A tyrosine flanked on its strand by leucines marks the site addressed here, on the SH3 domain of the Saccharomyces cerevisiae guanine nucleotide exchange factor SDC25. The binder is a nanobody, numbered sequentially along its chain. All structures and outcomes are computed, and no affinity is measured.

Target: QPIDVVECTYQYFTKSQNKLSLRVGDLIYVLTKGSNGWWDGVLIRHSANNNNNSLILDRGWFPPSFTRSILN

Starting nanobody: QVQLVESGGGSVQAGGSLRLSCAASGTISNIILMGWFRQAPGKEREGVAALLTLVDRTYYADSVKGRFTVSLDNAKNTVYLQMNSLKPEDTALYYCAATSLSGTRFTFTGEPDYWGQGTQVTVSA

Co-folded model of the target and the binder:
Amino acid sequence: QPIDVVECTYQYFTKSQNKLSLRVGDLIYVLTKGSNGWWDGVLIRHSANNNNNSLILDRGWFPPSFTRSILN
Amino acid sequence: QVQLVESGGGSVQAGGSLRLSCAASGTISNIILMGWFRQAPGKEREGVAALLTLVDRTYYADSVKGRFTVSLDNAKNTVYLQMNSLKPEDTALYYCAATSLSGTRFTFTGEPDYWGQGTQVTVSA
Repeated sequence: QPIDVVECTYQYFTKSQNKLSLRVGDLIYVLTKGSNGWWDGVLIRHSANNNNNSLILDRGWFPPSFTRSILN
Repeated sequence: QVQLVESGGGSVQAGGSLRLSCAASGTISNIILMGWFRQAPGKEREGVAALLTLVDRTYYADSVKGRFTVSLDNAKNTVYLQMNSLKPEDTALYYCAATSLSGTRFTFTGEPDYWGQGTQVTVSA
């Protein structure tokens, strides 16, 4: 069960395999808010290619300051 | 385990409407994405419509935008596909599908975790 749902508001690029690269508009289902300030979550990204409901899911750590909560 | 049971398929003339239903049961609390795929004879299976279960976000294939609407009834754990202005090219076997939050890494266009048996939609000219 996610504890928050956030939307990326500012691009973040990384090559680390355990971290998420974020594009504006990405959604992340937050699993853990780490004590070091990084959050762990599942990224959900809508692919622009072909638009046949191609959704990308990826899991990793991300900087929450690049996001805003959209969970009620 | 999650079980998905589709209903509502059938035959209709072009311009008509059908409403598909997909009832979900089992350990459904971890489902984060539900949607519909279809496969026409001689073609690969394609995504039609999907929704996120925790926030108000829906996604549609370009070929169905404005004609199809996906929705979720949380009280019944049932996802619907309202299909209006049907065309012969919508003829296909339609599958309900679901993706759970399992905590493992997923790659792009990964297959849904759960599939229904499919329900046939046939649209006559």

Each variant is compared with the template, the best design so far. Residues belong to the binder unless marked as the target's.

## Variant 1

If the binder takes on L33Y (CDR1) and E111N (CDR3), its engagement with the target will likely be preserved. Tyrosine rests on target L55 as leucine does, and position 111 makes no steady contact either way. The pose shifts, and Y59 loses target L55.

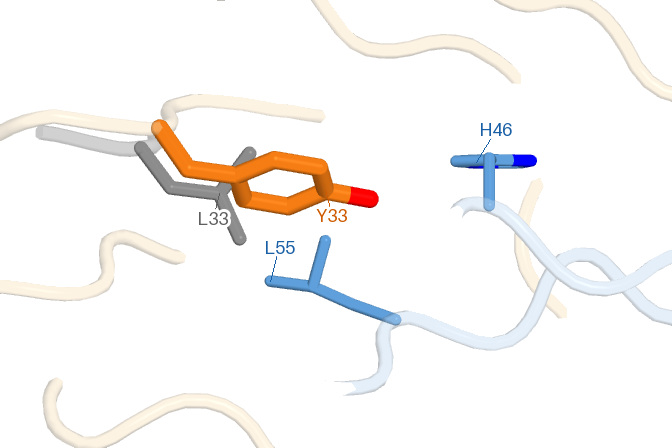
L33Y near target H46 and L55, with the old side chain gray, the new one orange and target residues blue. Only one of the repeated predictions is pictured each time, with dashes for its possible hydrogen bonds; the discussion ignores those that don't recur across predictions.

## Variant 2

The variant with I32T, L54P, Y59D and G103Y is predicted to bind more weakly than the template. No reliable pose emerges. In the template, I32 lies against target Y29, L54 against target P2, and Y59 against target H46 and L55, so shorter or more polar replacements may forfeit nonpolar contact.

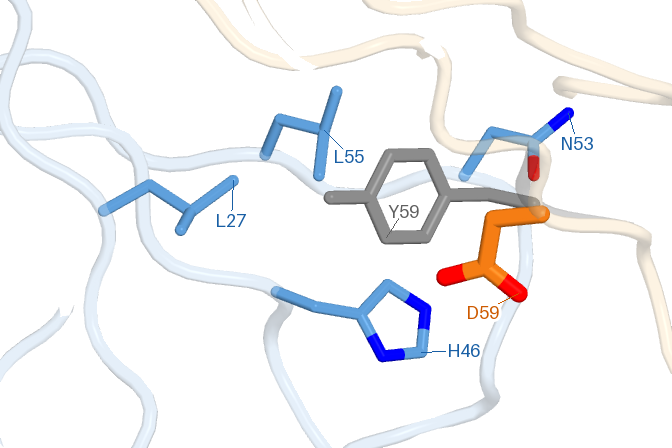
Y59D, overlaid on the template's pose, with target L27, H46, N53 and L55.

## Variant 3

Together, L52W, R57A, L101Y and R105G weaken the modelled interaction. The pose is uncertain. Alanine cannot keep the salt bridge from R57 in CDR2 to target E7, and larger rings may crowd the leucine sites at target I44 (position 52) and P2 and L31 (position 101).

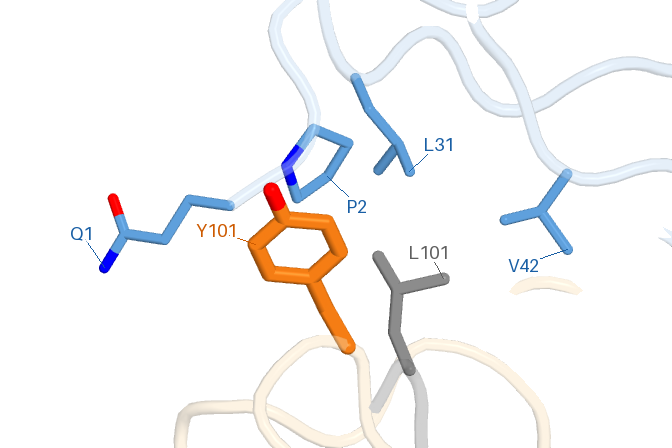
L101Y with target Q1, P2, L31 and V42.

## Variant 4

Prediction places S29Q, A50S, L101F and R105N about level with the template. F101 keeps target P2 and L31 and adds target Q1, so a ring can fit here. Q29 gives up a backbone hydrogen bond to target Q1, while positions 50 and 105 remain peripheral.

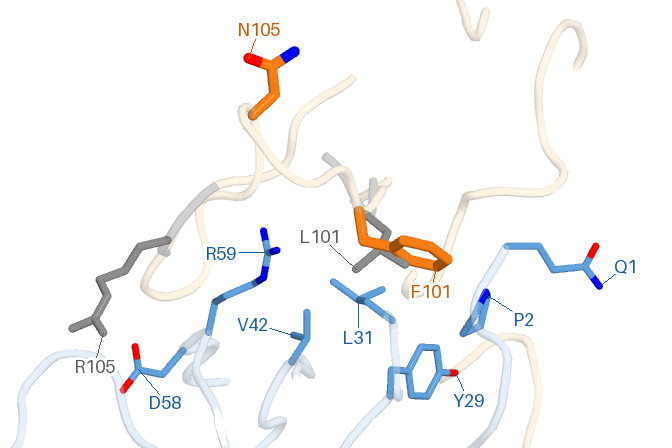
L101F and R105N with target Q1, P2, Y29, L31, V42, D58 and R59.

## Variant 5

With L52F and L101W, engagement will likely be impaired. Both enlarge leucines that touch the target, and the complex cannot be placed with confidence. Crowding in this background is possible, but neither mutation can be singled out.

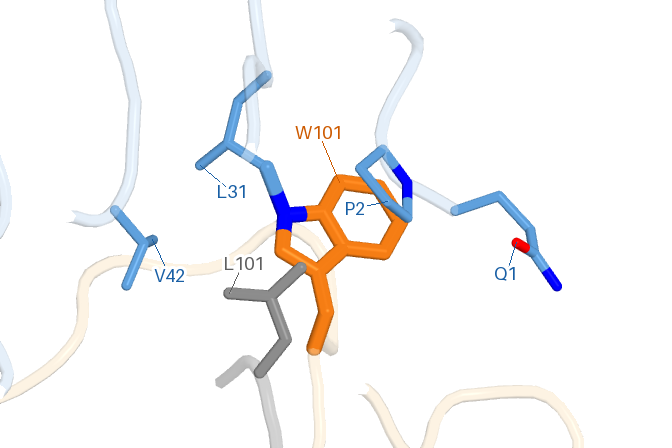
L101W with target Q1, P2, L31 and V42.

## Variant 6

The L33S, L54I variant is expected to bind about as well as the template. Isoleucine retains the hydrophobic contact with target P2. Serine only grazes target L55, suggesting that L33 contributes little in this pose.

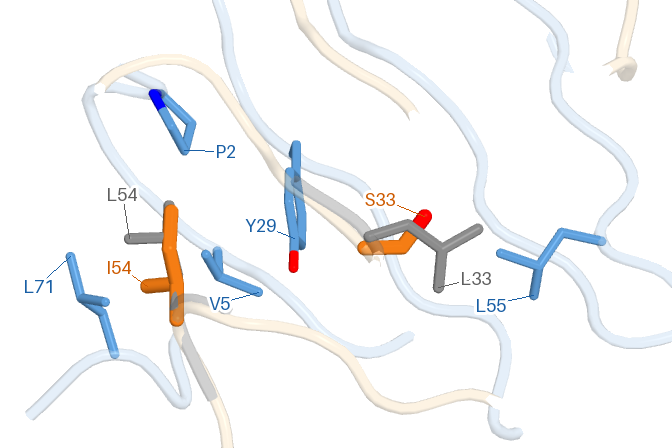
L54I and L33S with target P2, V5, Y29, L55 and L71.

## Variant 7

Combining S29E, N30Q, R57P and Y59F weakens the predicted interaction. No dependable pose results. Positions 29 and 30 lie by target Q1, and F59 retains a ring. Proline removes the salt bridge to target E7 and may distort CDR2, making it a plausible cause.

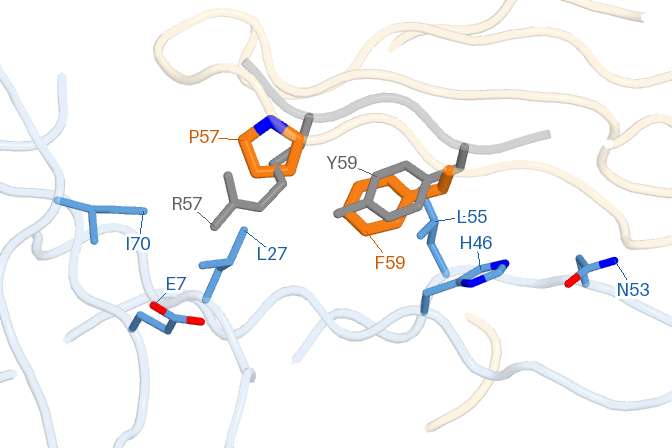
Y59F and R57P with target E7, L27, H46, N53, L55 and I70.

## Variant 8

The CDR3 mutations T99S, F106M, F108T and T109N are computed to be roughly neutral. Methionine takes over phenylalanine's nonpolar contact with target L57. The other three positions have little or no contact before or after.

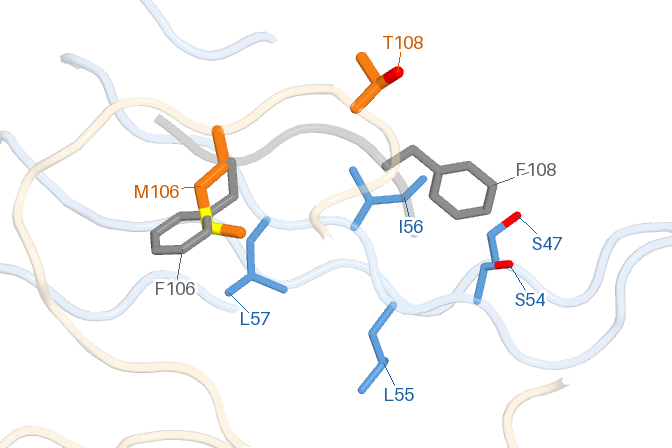
F108T and F106M with target S47, S54, L55, I56 and L57.

## Variant 9

If the binder takes on L33Y, L52F, F108V and G110K, its predicted engagement is greatly enhanced. This variant becomes the template. In a shifted pose, Y33 extends from target L55 to I44 and H46 and hydrogen-bonds to that histidine. F52 spans target L27 and I44, V108 meets target D58, and K110 brushes target L55 and I56. Framework E44 gains a hydrogen bond to target N52, and the T53 backbone gains one to target Y29.

L33Y and L52F each appear earlier without benefit, so the gain probably depends on the combination and its new pose.

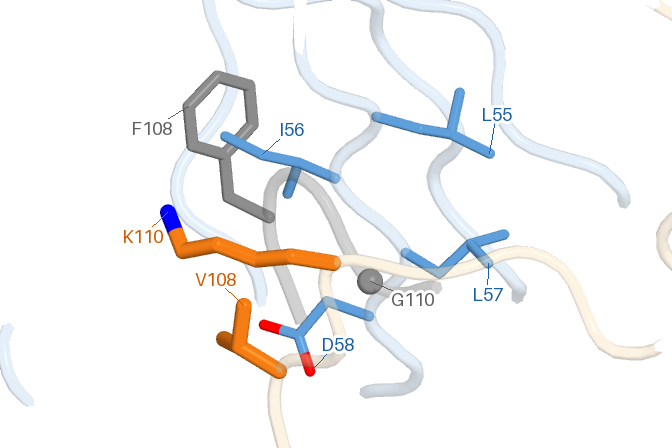
F108V and G110K with target L55, I56, L57 and D58, the old binder overlaid on the new pose.

## Variant 10

The variant with Y33L, L54F, Y59L and K110R is a far weaker binder in the model. L33 keeps only target L55, and L59 loses the hydrogen bond to target N53. F54 trades target V5 and L71 for Q1. R110 gains contact with target L55 and L57, apparently too little to offset these losses, which include both tyrosines' hydrogen bonds.

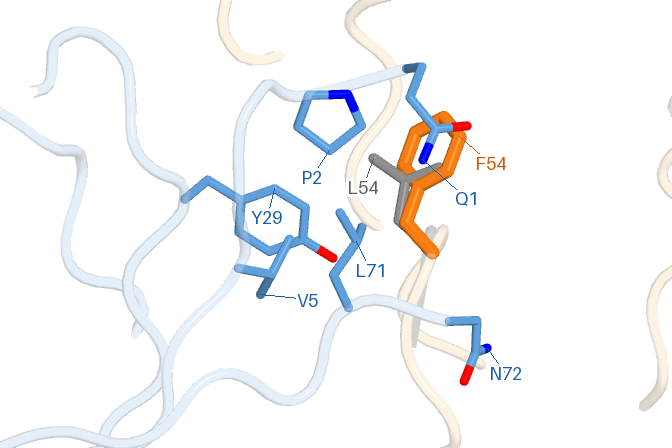
L54F with target Q1, P2, V5, Y29, L71 and N72.

## Variant 11

L101I, F106I, K110S and E111N leave the predicted interaction essentially unchanged. I101 covers the same hydrophobic patch as leucine: target P2, Y29, L31 and V42. I106 loses the ring's contacts with target N18, R59, G60 and W61, perhaps offset by I32 reaching target I44 and the G103 backbone bonding to target R59. Positions 110 and 111 stay marginal.

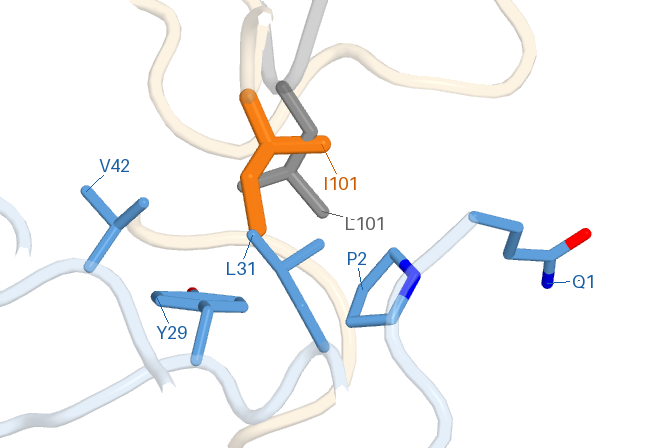
L101I with target Q1, P2, Y29, L31 and V42.

## Variant 12

Prediction places T99V with L101W above the template, and both are carried forward. Valine keeps target L57 and offers it a methyl in place of a hydroxyl. The larger indole adds target Q1 and V30 to the leucine's patch and hydrogen-bonds to the backbone of that glutamine, although T53 and L54 lose backbone hydrogen bonds. The contrast with variant 5 suggests that tryptophan's value depends on its surroundings.

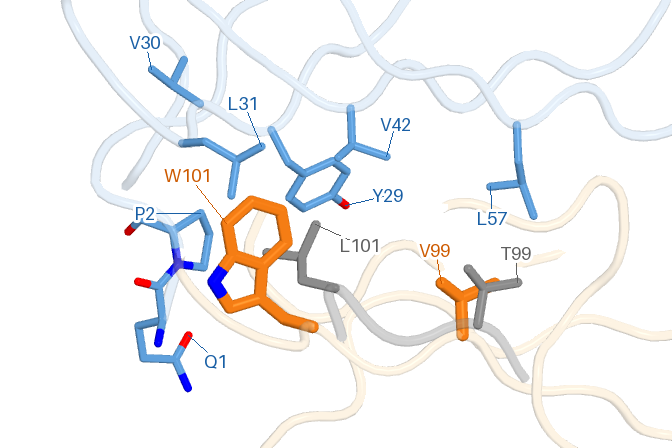
L101W and T99V with target Q1, P2, Y29, V30, L31, V42 and L57.

## Variant 13

With Y59S and F106G, engagement will likely be impaired. Serine still touches target H46 but loses the hydrogen bond to target N53, as does E46. Glycine keeps a backbone bond to target R59 but gives up target L31 and V42. T53 and L54 regain their backbone bonds, which seemingly does not make up for two missing rings.

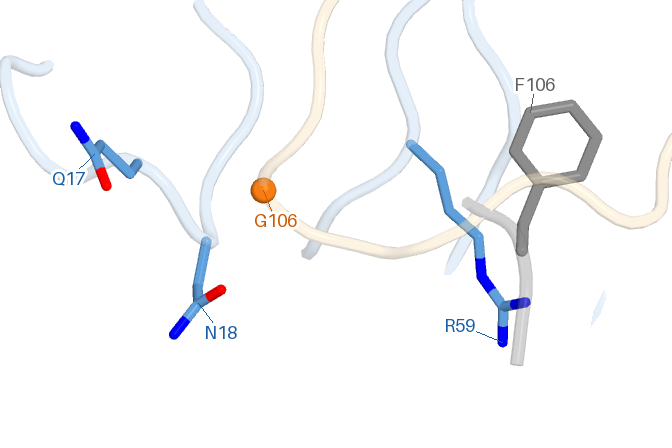
F106G with target Q17, N18 and R59, the old binder overlaid on the new pose.

## Variant 14

The variant with S102R, F106R, V108I and E111N is a stronger predicted binder and becomes the template. R106 exchanges nonpolar contacts for a salt bridge with target D40, despite the like charge of target R59 nearby. I108 retains only target D58 of valine's four partners, and positions 102 and 111 contribute little direct contact. The salt bridge is a plausible source of the gain, but is not tested alone.

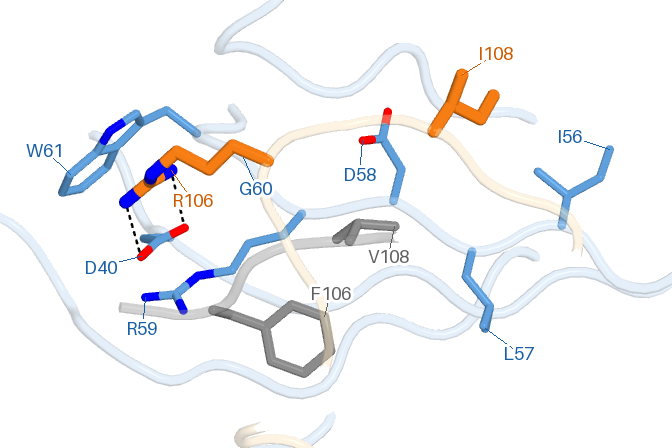
F106R and V108I with target D40, I56, L57, D58, R59, G60 and W61, the old binder overlaid on the new pose.

## Variant 15

Together, Y33L, V99I, R106F and K110G sharply weaken the modelled interaction. No trustworthy pose remains. The new side chains cannot supply the hydrogen bond to target H46 or the salt bridge to target D40, which probably matters more than the conservative change beside target L57 or the loss of the marginal K110.

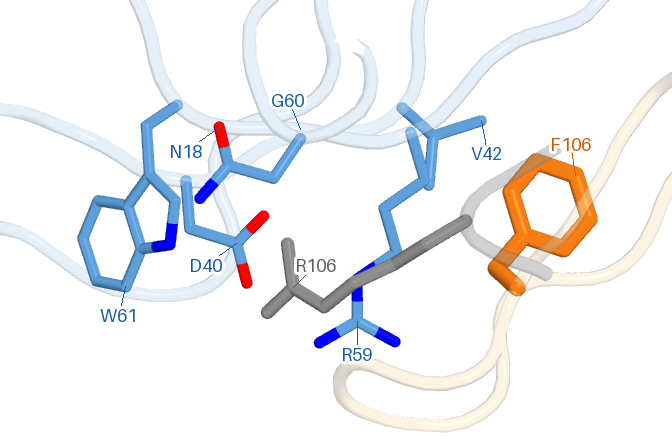
R106F, overlaid on the template's pose, with target N18, D40, V42, R59, G60 and W61.

## Variant 16

F52W, R57F, T109W and P112Y are predicted to fall far below the template. The pose is unresolved. F57 cannot pair with target E7, and the other rings may overfill sites at target L27 and I44 (position 52), L57 (position 109) and L55 (position 112).

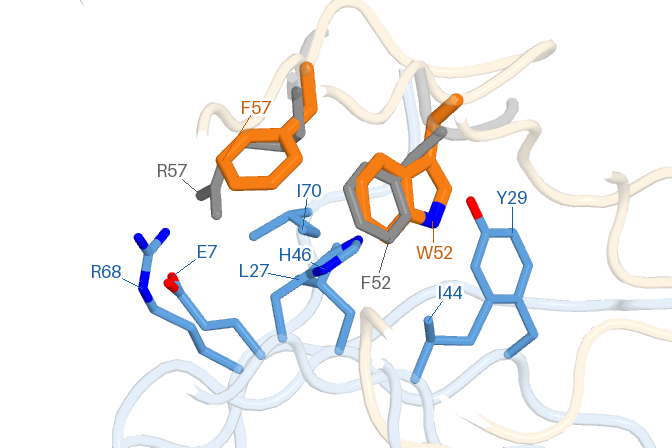
R57F and F52W, overlaid on the template's pose, with target E7, L27, Y29, I44, H46, R68 and I70.

## Variant 17

If the binder takes on Y33I, L54G, R106F and I108F, its engagement will likely be severely impaired. Again the placement is uncertain. The side chains that bond to target H46 and D40 are gone, glycine cannot cover target V5 and Y29, and position 108 grows bulkier beside target D58. Their separate effects are unknown.

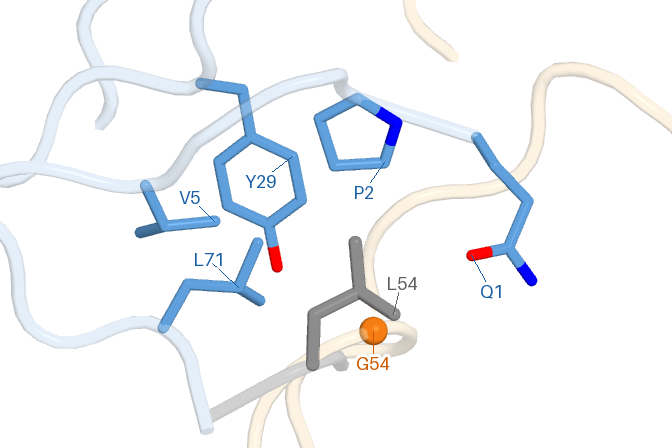
L54G with target Q1, P2, V5, Y29 and L71.

## The resulting design

Variant 14 is the best overall, with a confidently modelled interface and predicted binding far above the start. It carries L33Y, L52F, T99V, L101W, S102R, F106R, F108I, G110K and E111N.

Final nanobody: QVQLVESGGGSVQAGGSLRLSCAASGTISNIIYMGWFRQAPGKEREGVAALFTLVDRTYYADSVKGRFTVSLDNAKNTVYLQMNSLKPEDTALYYCAAVSWRGTRRTITKNPDYWGQGTQVTVSA

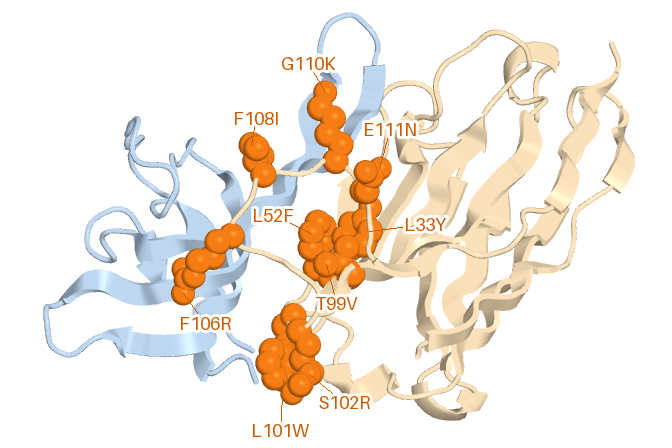
The whole final complex, with the target pale blue, the binder pale orange and side chains that differ from the start as orange spheres.

## What the target favors

The predictions favor hydrophobic cover of the target's strands: I32 on target Y29, V42 and I44, F52 on target L27 and I44, L54 and V55 around target V5, and V99 on target L57. Once this pose is established, they favor tryptophan at 101, against target P2 and L31. Tyrosine suits position 33, where it both packs and hydrogen-bonds to target H46, and is worth keeping at 59 beside the same histidine.

Polar contacts complete the modelled interface. Arginines at 57 and 106 pair with target E7 and D40, framework E44 and E46 bond to target N52 and N53, and T109 pairs backbones with target L57. Positions 102, 105 and 111 appear to need no particular contact.

The predictions disfavor losing R57, replacing Y33 with an aliphatic residue in the final pose, replacing Y59, and placing tryptophan at 52. Every such variant fares worse, although each carries other mutations too.